# Design review of a minibinder against a Pyrobaculum calidifontis thioesterase superfamily protein

The target was a thioesterase superfamily protein from Pyrobaculum calidifontis.

Target sequence: MVLRLKVFVPMPFEARYRVYLHHTDAAGIVHFSRLLALVEQAEEDFYASAGVSSIQGIFPRREVYASFTYPLRRGDEVAVRIWAEEVRRRAVKYRFEVFNLTAGVKAAEGYVVGVCVDVKEGKLVAVECPEDFLEAWRRNAPP

Starting binder sequence: GEKEKKKKEKKAKKKFKKAQKDFKKFKKMYAAAKGEVTEELAEAAHKMYNQISDEIYSQYPNLSKEDKAKLDSMKDDMKGKIQKMNAASQ

Co-folded model of the target and the binder:
């Protein structure tokens, strides 16, 4: 038996954003749906950083859980941290944390479950996720 | 008030100083490896990176402008080193 060990430094993906006026409602607070959009942006930024260029199909999010514990306001600096909780042949479950850096507190946390699909003859069909996509997620380790 | 704010700033400064000390130790370990990526170095890098990130997430508003910049620079330095380590171990 030949053992080949590739040593990778596991780390979560992190992105930093600023809250602008257009993110906020009349009270100057980011609506929960806009906060979830920041999580999706972090997911997309993760793919770019990992060189994952080809999700050829769609990656619908089957499940989202979020707990909101502190507001994001216009002008706040925000960090989003995501990492894989479970990587399966056709699905990924990842966790996220959203930090209000201006206030020094966690603003939200939760998870997202996505499923790899393709469009065949006008219908969505569950397919195996691309291997580079899965490998990128496997390297995206908890903090 | 004013006293509570000073307590938070003092606590944050203490944590920042510890992170600087730990980062210097990591840099010595990193340099001594001369491009070899061991499991021990990888674990140390993981811990150091997350320590810096957690400091940012919990203490950022309690740090001076100068110390924020230093902490951000330390994080960028760690990201670069980890990228090199991961490229070398492919």
């Amino acid at each position: 038996m030949v053992l080949r060990l590739k040593v990778f430094v596991p780390m979560p993906f992190e992105a930093r954003y600023r809250v602008y006026l257009h993110h906020t409602d009349a009270a100057g607070i980011v609506h929960f749906s806009r906060l979830l959009a920041l999580v999706e942006q972090a997911e997309e930024d993760f793919y770019a950083s990992a060189g994952v260029s080809s999700i050829q199909g769609i990656f619908p999010r089957r499940e989202v859980y979020a707990s909101f514990t502190y507001p994001l306001r216009r002008g706040d600096e925000v960090a989003v941290r995501i990492w894989a909780e479970e990587v399966r042949r056709r699905a990924v479950k990842y966790r996220f944390e959203v930090f209000n850096l201006t206030a020094g507190v966690k603003a939200a946390e939760g998870y997202v479950v996505g499923v790899c699909v393709d469009v065949k003859e006008g219908k969505l069909v569950a397919v195996e996720c691309p291997e580079d996509f899965l490998e990128a997620w496997r390297r995206n380790a908890p903090p | 008030g004013e006293k509570e704010k000073k307590k938070k700033e003092k606590k944050a400064k203490k944590k920042f100083k510890k992170a600087q000390k730990d980062f210097k130790k990591f840099k010595k370990m990193y340099a001594a490896a001369k491009g070899e990526v061991t499991e021990e170095l990888a674990e140390a890098a993981h811990k150091m990176y997350n320590q810096i990130s957690d400091e940012i997430y919990s203490q950022y508003p309690n740090l001076s402008k100068e110390d924020k910049a230093k902490l951000d620079s330390m994080k960028d330095d760690m990201k670069g080193k980890i990228q090199k380590m991961n490229a070398a171990s492919q």

Every structure and binding outcome here was predicted, with no experimental measurement behind it.

1. Swapping in leucine in place of His46 and arginine in place of Ile56, both in the binder's second helix, gave a weaker predicted binder than the starting design. Leu46 still lay against target Pro10, but lacked histidine's hydrogen bond to that residue's backbone and its contact with target Pro143. Arg56 formed a salt bridge with target Glu14, yet brought positive charge close to target Arg16, and binder Ser53 lost its hydrogen bond to Glu14. These costs may have outweighed the new salt bridge.

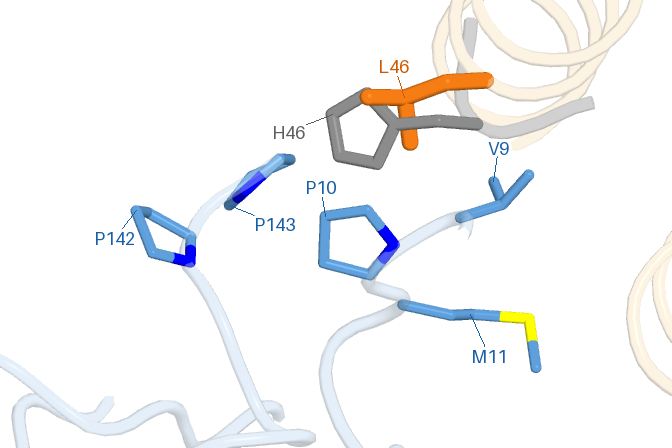
Leucine in place of His46 near target Pro10 and Pro143, with the old side chain gray, the new one orange and target residues blue. The close-ups each come from a single predicted structure, whose polar contacts are dashed; the discussion ignores those that don't recur across predictions.

2. In the variant with methionine in place of Ile56, histidine in place of Pro61 and tyrosine in place of Asn86, predicted recognition of the target was far poorer than in the running best. Binder Pro61, in a loop, had rested on target Thr102 and Gly104, while Asn86, in the third helix, had hydrogen-bonded to the backbone of target Val9. The variant could not be placed reliably, so its own contacts were unknown.

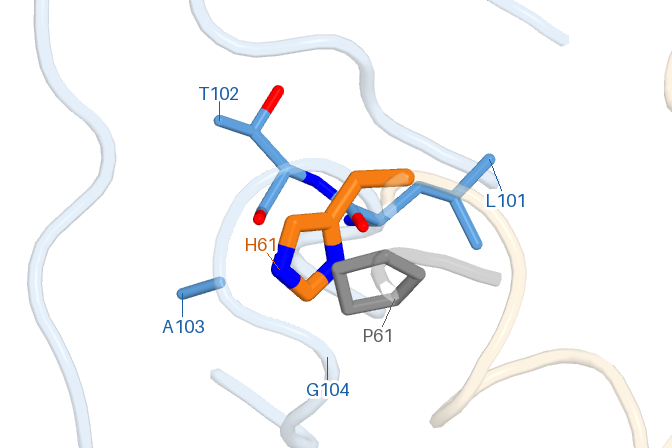
Histidine in place of Pro61, beside target Thr102, Ala103 and Gly104.

3. With arginine in place of Tyr57, methionine in place of Tyr60, tyrosine in place of Pro61 and leucine in place of Asp72, predicted affinity fell sharply. No dependable complex emerged. Binder Tyr57 had hydrogen-bonded to target Glu14 and nestled against target Ala79, Arg81, Phe99 and Leu101. Binder Tyr60 and Asp72 had held target Arg16 by a hydrogen bond and a salt bridge, which their nonpolar replacements were ill suited to supply.

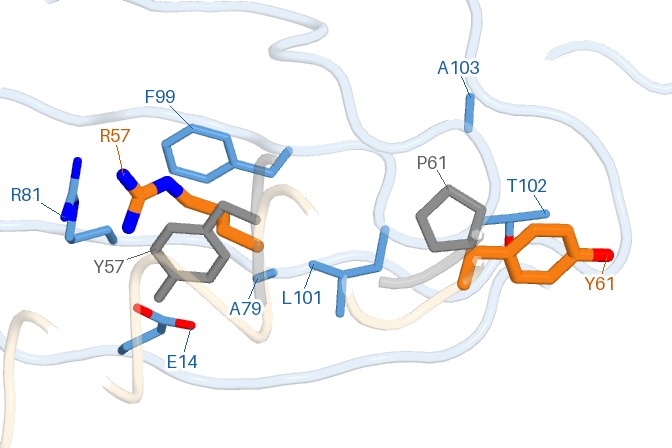
Arginine in place of Tyr57 and tyrosine in place of Pro61, with target Glu14, Arg81, Phe99 and Thr102.

4. The variant with leucine in place of Ile56, isoleucine in place of Tyr60 and asparagine in place of Pro61, set against the running best, was a much weaker predicted binder. Ile60 met target Gly104 but offered no hydrogen bond to target Arg16, which Leu56 only grazed. Asn61 merely brushed the target loop where proline had sat. New contacts from binder Lys79 and Ser89 apparently did not compensate.

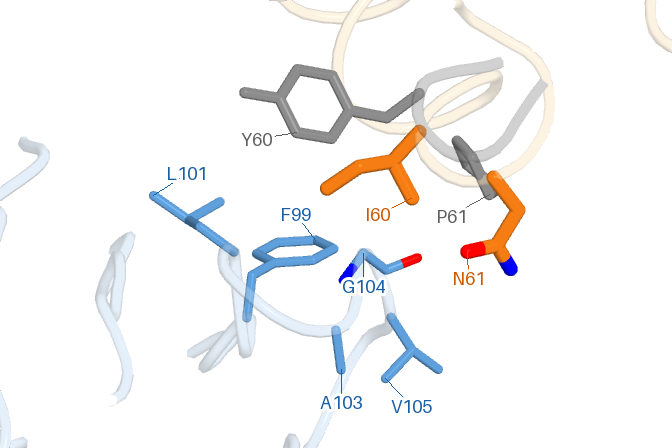
Asparagine in place of Pro61 and isoleucine in place of Tyr60 near target Ala103, Gly104 and Val105, with the old binder laid onto the new pose.

5. Putting glutamine in place of Glu39, aspartate in place of Asn50 and glutamine in place of Tyr57 left the binder far weaker in the prediction. Its position on the target became uncertain. Glu39 and Asn50 had touched target Val7 and Pro143 respectively, but the broadly engaged ring of Tyr57 was plausibly the larger loss.

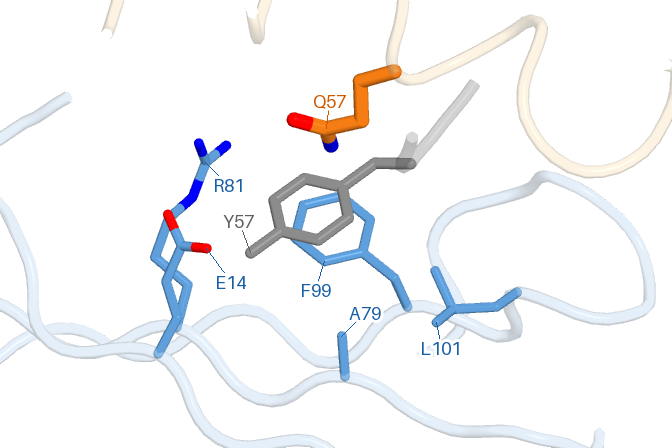
Glutamine in place of Tyr57 near target Glu14, Arg81 and Phe99, with the variant laid onto the earlier design's pose.

6. In the variant with arginine in place of Tyr49, serine in place of Tyr57 and tryptophan in place of both Tyr60 and Asp72, computed recognition was much poorer than in the running best. No trustworthy binding arrangement was found. The mutations removed the ring that had covered target Met11 and Glu14, the ring against target Phe99 and the acidic partner of target Arg16, any of which could have mattered.

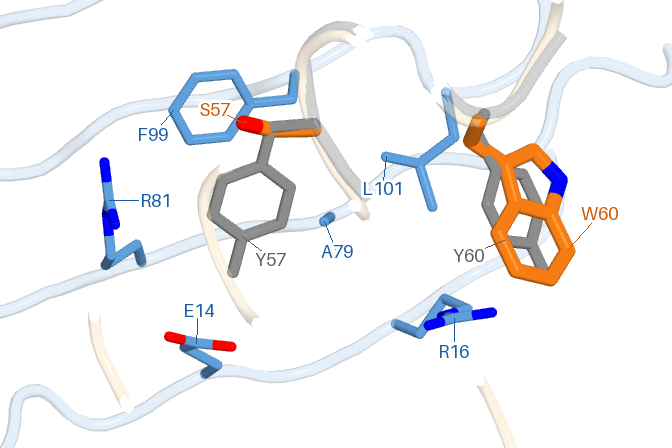
Serine in place of Tyr57 and tryptophan in place of Tyr60 near target Glu14, Arg16 and Phe99, overlaid on the earlier design's pose.

7. With phenylalanine in place of His46 and threonine in place of Pro61, modelled affinity dropped steeply. The complex was too uncertain for new contacts to be read. Phenylalanine kept a ring at binder position 46, but one unable to hydrogen-bond to the backbone of target Pro10, and threonine may have loosened a binder loop that proline had stiffened.

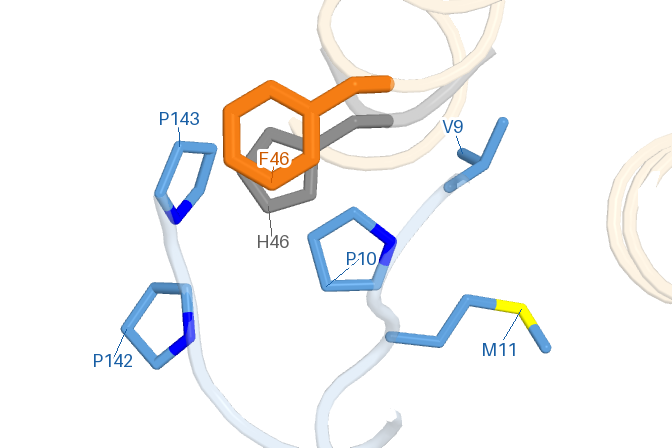
Phenylalanine in place of His46, with target Pro10, Met11 and Pro143.

8. The variant with glutamate in place of Tyr49, glutamine in place of Asn50 and isoleucine in place of Lys75 was predicted to bind far more weakly than the running best. It had no reliable placement. Binder Lys75 had formed a salt bridge with target Glu14, and Tyr49 had lain against the same residue. Removing a positive partner while adding a nearby acid probably made this patch unfavorable.

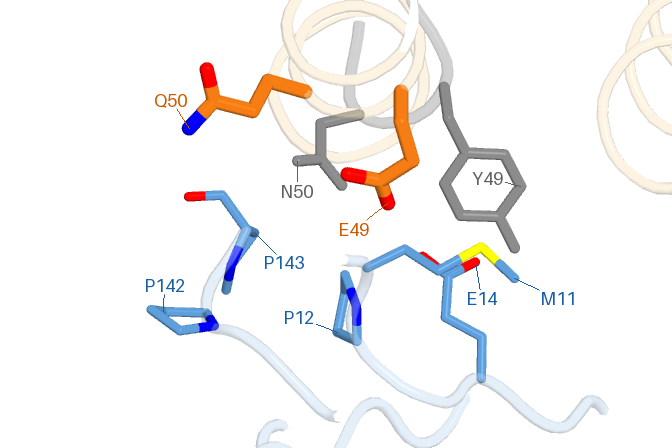
Glutamate in place of Tyr49 and glutamine in place of Asn50 near target Met11, Glu14 and Pro143, overlaid on the earlier design's pose.

9. Swapping in proline in place of Val37, serine in place of Glu39, glutamate in place of Tyr49 and threonine in place of Ile56 produced a much weaker predicted binder. Its binding geometry was unresolved. Binder Val37 and Glu39 had both leaned on target Val7, and glutamate at position 49 again risked repelling target Glu14 while depriving target Met11 of an aromatic neighbor.

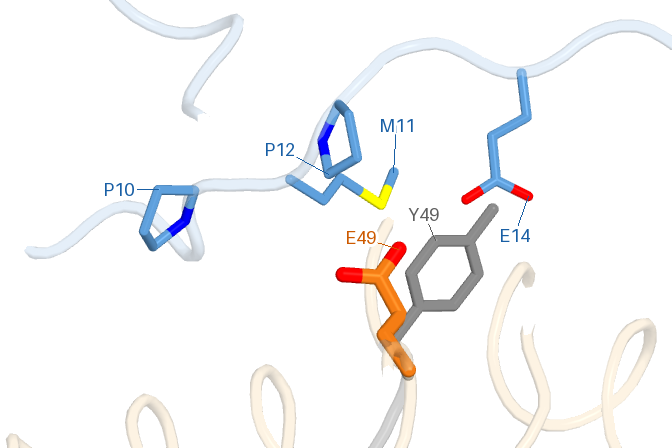
Glutamate in place of Tyr49 near target Met11 and Glu14, with the variant laid onto the earlier design's pose.

10. In the variant with alanine in place of Ser73 and isoleucine in place of Lys81, predicted recognition improved over the running best. Neither third-helix position held a steady target contact before or after. Elsewhere, binder Pro61, Lys79 and Asn86 gained packing against target Ala103, Met11 and Val9 respectively, while binder Ala42 eased away from Val9 and Tyr57 from target Leu101. An indirect effect on the helix was possible, though the contacts did not establish a cause. Both mutations were carried forward.

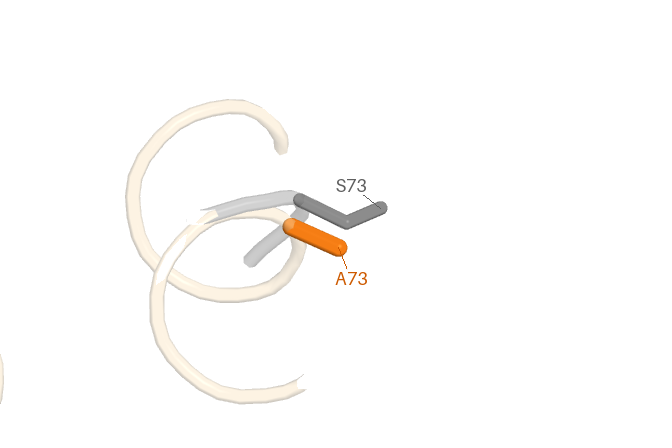
Alanine in place of Ser73, with no target residue close enough to be drawn.

11. With leucine in place of Thr38, valine in place of His46, leucine in place of Asn86 and aspartate in place of Gln90, predicted affinity fell far below that of the new running best. Binder positions 46 and 86 lost their hydrogen bonds to the backbone of target Pro10 and Val9. The binder shifted, gaining contacts with target Leu101 but losing those of Tyr49 with target Met11 and Ile82 with Val9. The two bonds may have helped hold it in register.

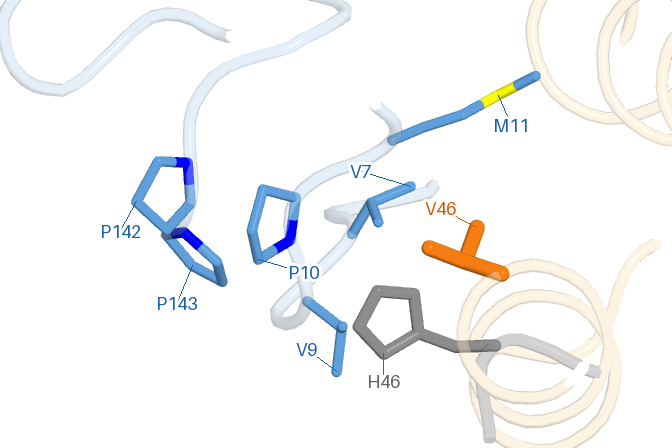
Valine in place of His46, with target Val9, Pro10 and Pro143.

12. The variant with glutamate in place of His46, tyrosine in place of Asp54 and glutamine in place of Ser89, set against the running best, was a far weaker computed binder. Tyr54 added packing against target Arg81, and Gln89 kept the hydrogen bond to the backbone of target Val7. Glu46, however, lost the bond to target Pro10 and the contact with target Pro143. That made it the likeliest cause, since a carboxylate has no hydrogen to donate to a backbone carbonyl.

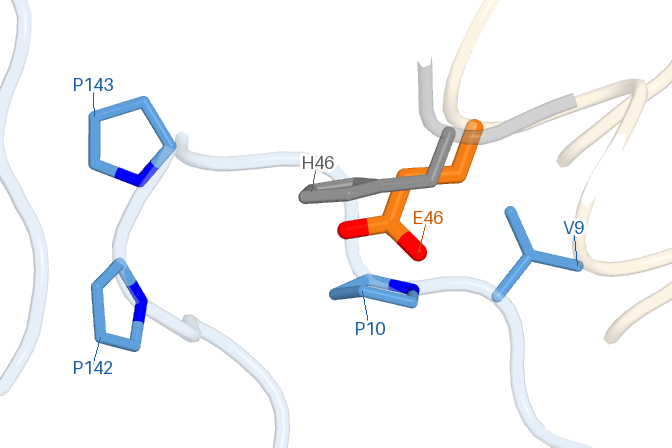
Glutamate in place of His46, with target Pro10, Pro142 and Pro143.

13. Putting glycine in place of Ala42, valine in place of Ile56 and threonine in place of Ser58, all in the second helix, made the binder stronger in the prediction. Val56 settled against target Leu101, which isoleucine had only skimmed, while positions 42 and 58 stayed at the fringe of the interface. A better hydrophobic fit was a reasonable explanation, although valine was not tested alone. All three mutations entered the running best.

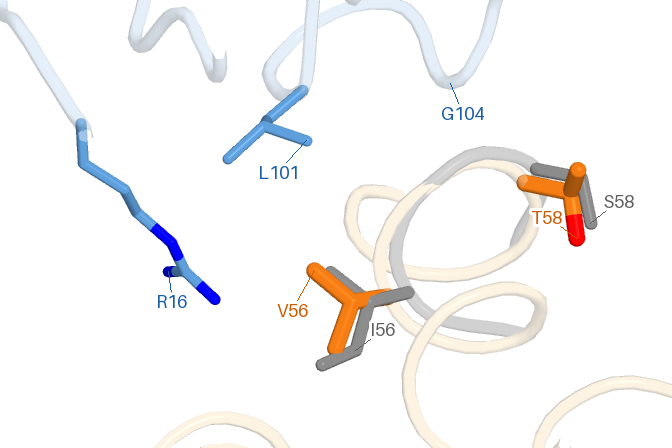
Valine in place of Ile56 and threonine in place of Ser58, with target Arg16, Leu101 and Gly104.

14. In the variant with serine in place of Thr38 and leucine in place of Tyr57, modelled recognition was poorer than in the running best. Position 38 remained marginal. Leu57 still reached target Arg81 and Phe99 but no longer engaged target Glu14, and binder Val56 lost its packing against target Leu101. Although binder Ser53 picked up a hydrogen bond to Glu14, the result suggested that position 57 needed more than hydrophobic bulk.

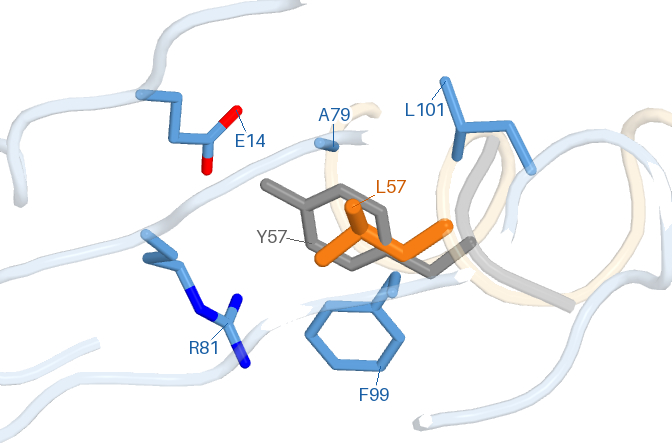
Leucine in place of Tyr57, with target Glu14, Arg81 and Phe99.

15. With aspartate in place of Pro61 and glutamate in place of Gln90, expected affinity fell a long way. The prediction settled on no credible complex. Binder Gln90 had hardly reached target Arg139, whereas Pro61 had fitted against target Thr102, Ala103 and Gly104, so exchanging its rigid ring for a charged group seemed the more damaging change.

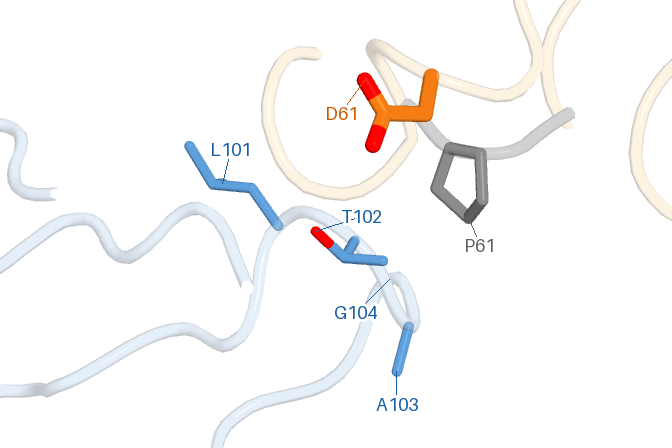
Aspartate in place of Pro61, beside target Thr102, Ala103 and Gly104.

16. The variant with leucine in place of Lys15, lysine in place of Asn50, isoleucine in place of Glu55 and histidine in place of Tyr57 was a stronger predicted binder than the running best. His57, another ring with a polar edge, preserved tyrosine's hydrogen bond to target Glu14 and its packing against target Glu14, Arg81 and Phe99. The other new residues made no lasting target contact, so the contacts left the gain unexplained. All four mutations were kept.

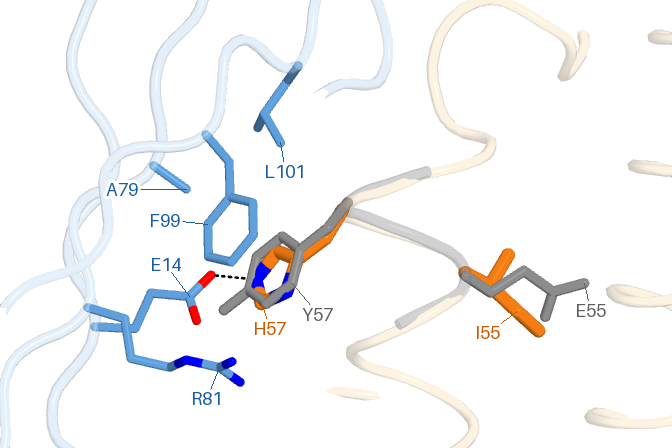
Histidine in place of Tyr57 and isoleucine in place of Glu55, with target Glu14, Arg81 and Phe99.

17. Swapping in isoleucine in place of Val37, serine in place of Asp72 and alanine in place of Gln90 left a far weaker predicted binder. Ile37 retained the contact with target Val7, and Ala90 gave up only glancing ones. Ser72 lost the salt bridge to target Arg16, probably the main cost, despite new packing of binder Tyr60 against that arginine.

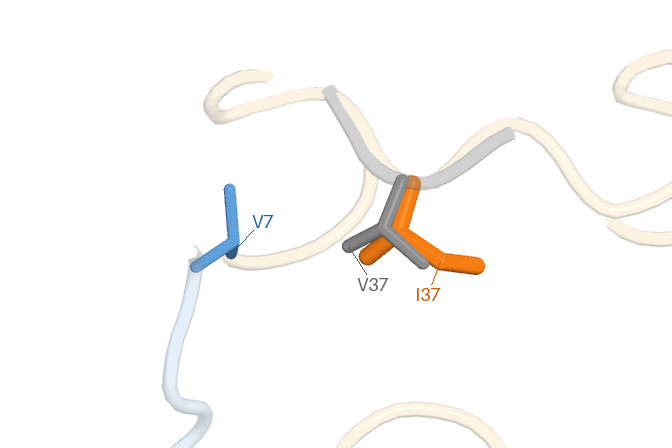
Isoleucine in place of Val37, beside target Val7.

18. In the variant with arginine in place of His57 and isoleucine in place of Gln83, predicted recognition was far poorer than in the running best. Ile83 lay against target Met11, as glutamine had. Arg57 formed a salt bridge with target Glu14 and still touched target Phe99, but put its charge beside target Arg81, while binder Lys75 now sat close to target Arg16. Repulsion from these target arginines may have outweighed the attraction.

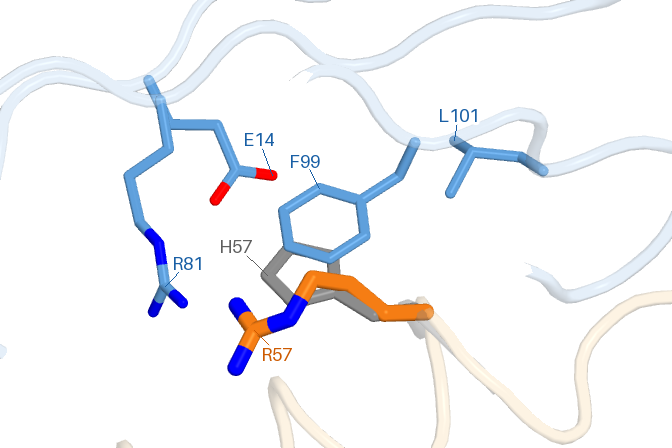
Arginine in place of His57, with target Glu14, Arg81 and Phe99.

The best design overall was variant 16, predicted to bind far better than the start, with a confidently modelled interface. Its accumulated mutations gave it Leu15, Gly42, Lys50, Ile55, Val56, His57, Thr58, Ala73 and Ile81.

Final binder sequence: GEKEKKKKEKKAKKLFKKAQKDFKKFKKMYAAAKGEVTEELGEAAHKMYKQISDIVHTQYPNLSKEDKAKLDAMKDDMKGIIQKMNAASQ

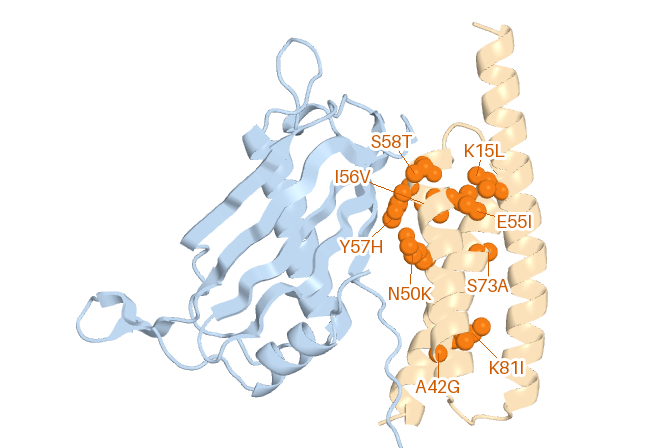
The whole final complex, with the target pale blue, the binder pale orange and side chains that differ from the start as orange spheres.

No mutation was tried alone, so each preference remained an inference. Around target Glu14, Arg81 and Phe99, the predictions favored a hydrogen-bonding ring, histidine or tyrosine, at binder position 57. They also favored matched charges, with binder Lys75 facing Glu14 and binder Asp72, supported by Tyr60, facing target Arg16. The target loop from Leu101 to Gly104 was best served by compact, nonpolar Val56 and Pro61 on the binder.

Along target Val7 to Met11, the predictions favored hydrophobic cover from binder Val37, Tyr49 and Ile82, together with hydrogen bonds from binder Asn86 and Ser89 to the target backbone. Histidine remained the preferred residue at binder position 46, although in the final model it only packed against target Pro10. The changes to avoid, on these predictions, were replacing binder His46, Pro61 or Asp72, putting a charge at position 49, and reaching for target Glu14 with arginine from position 56 or 57, close to the target's own arginines.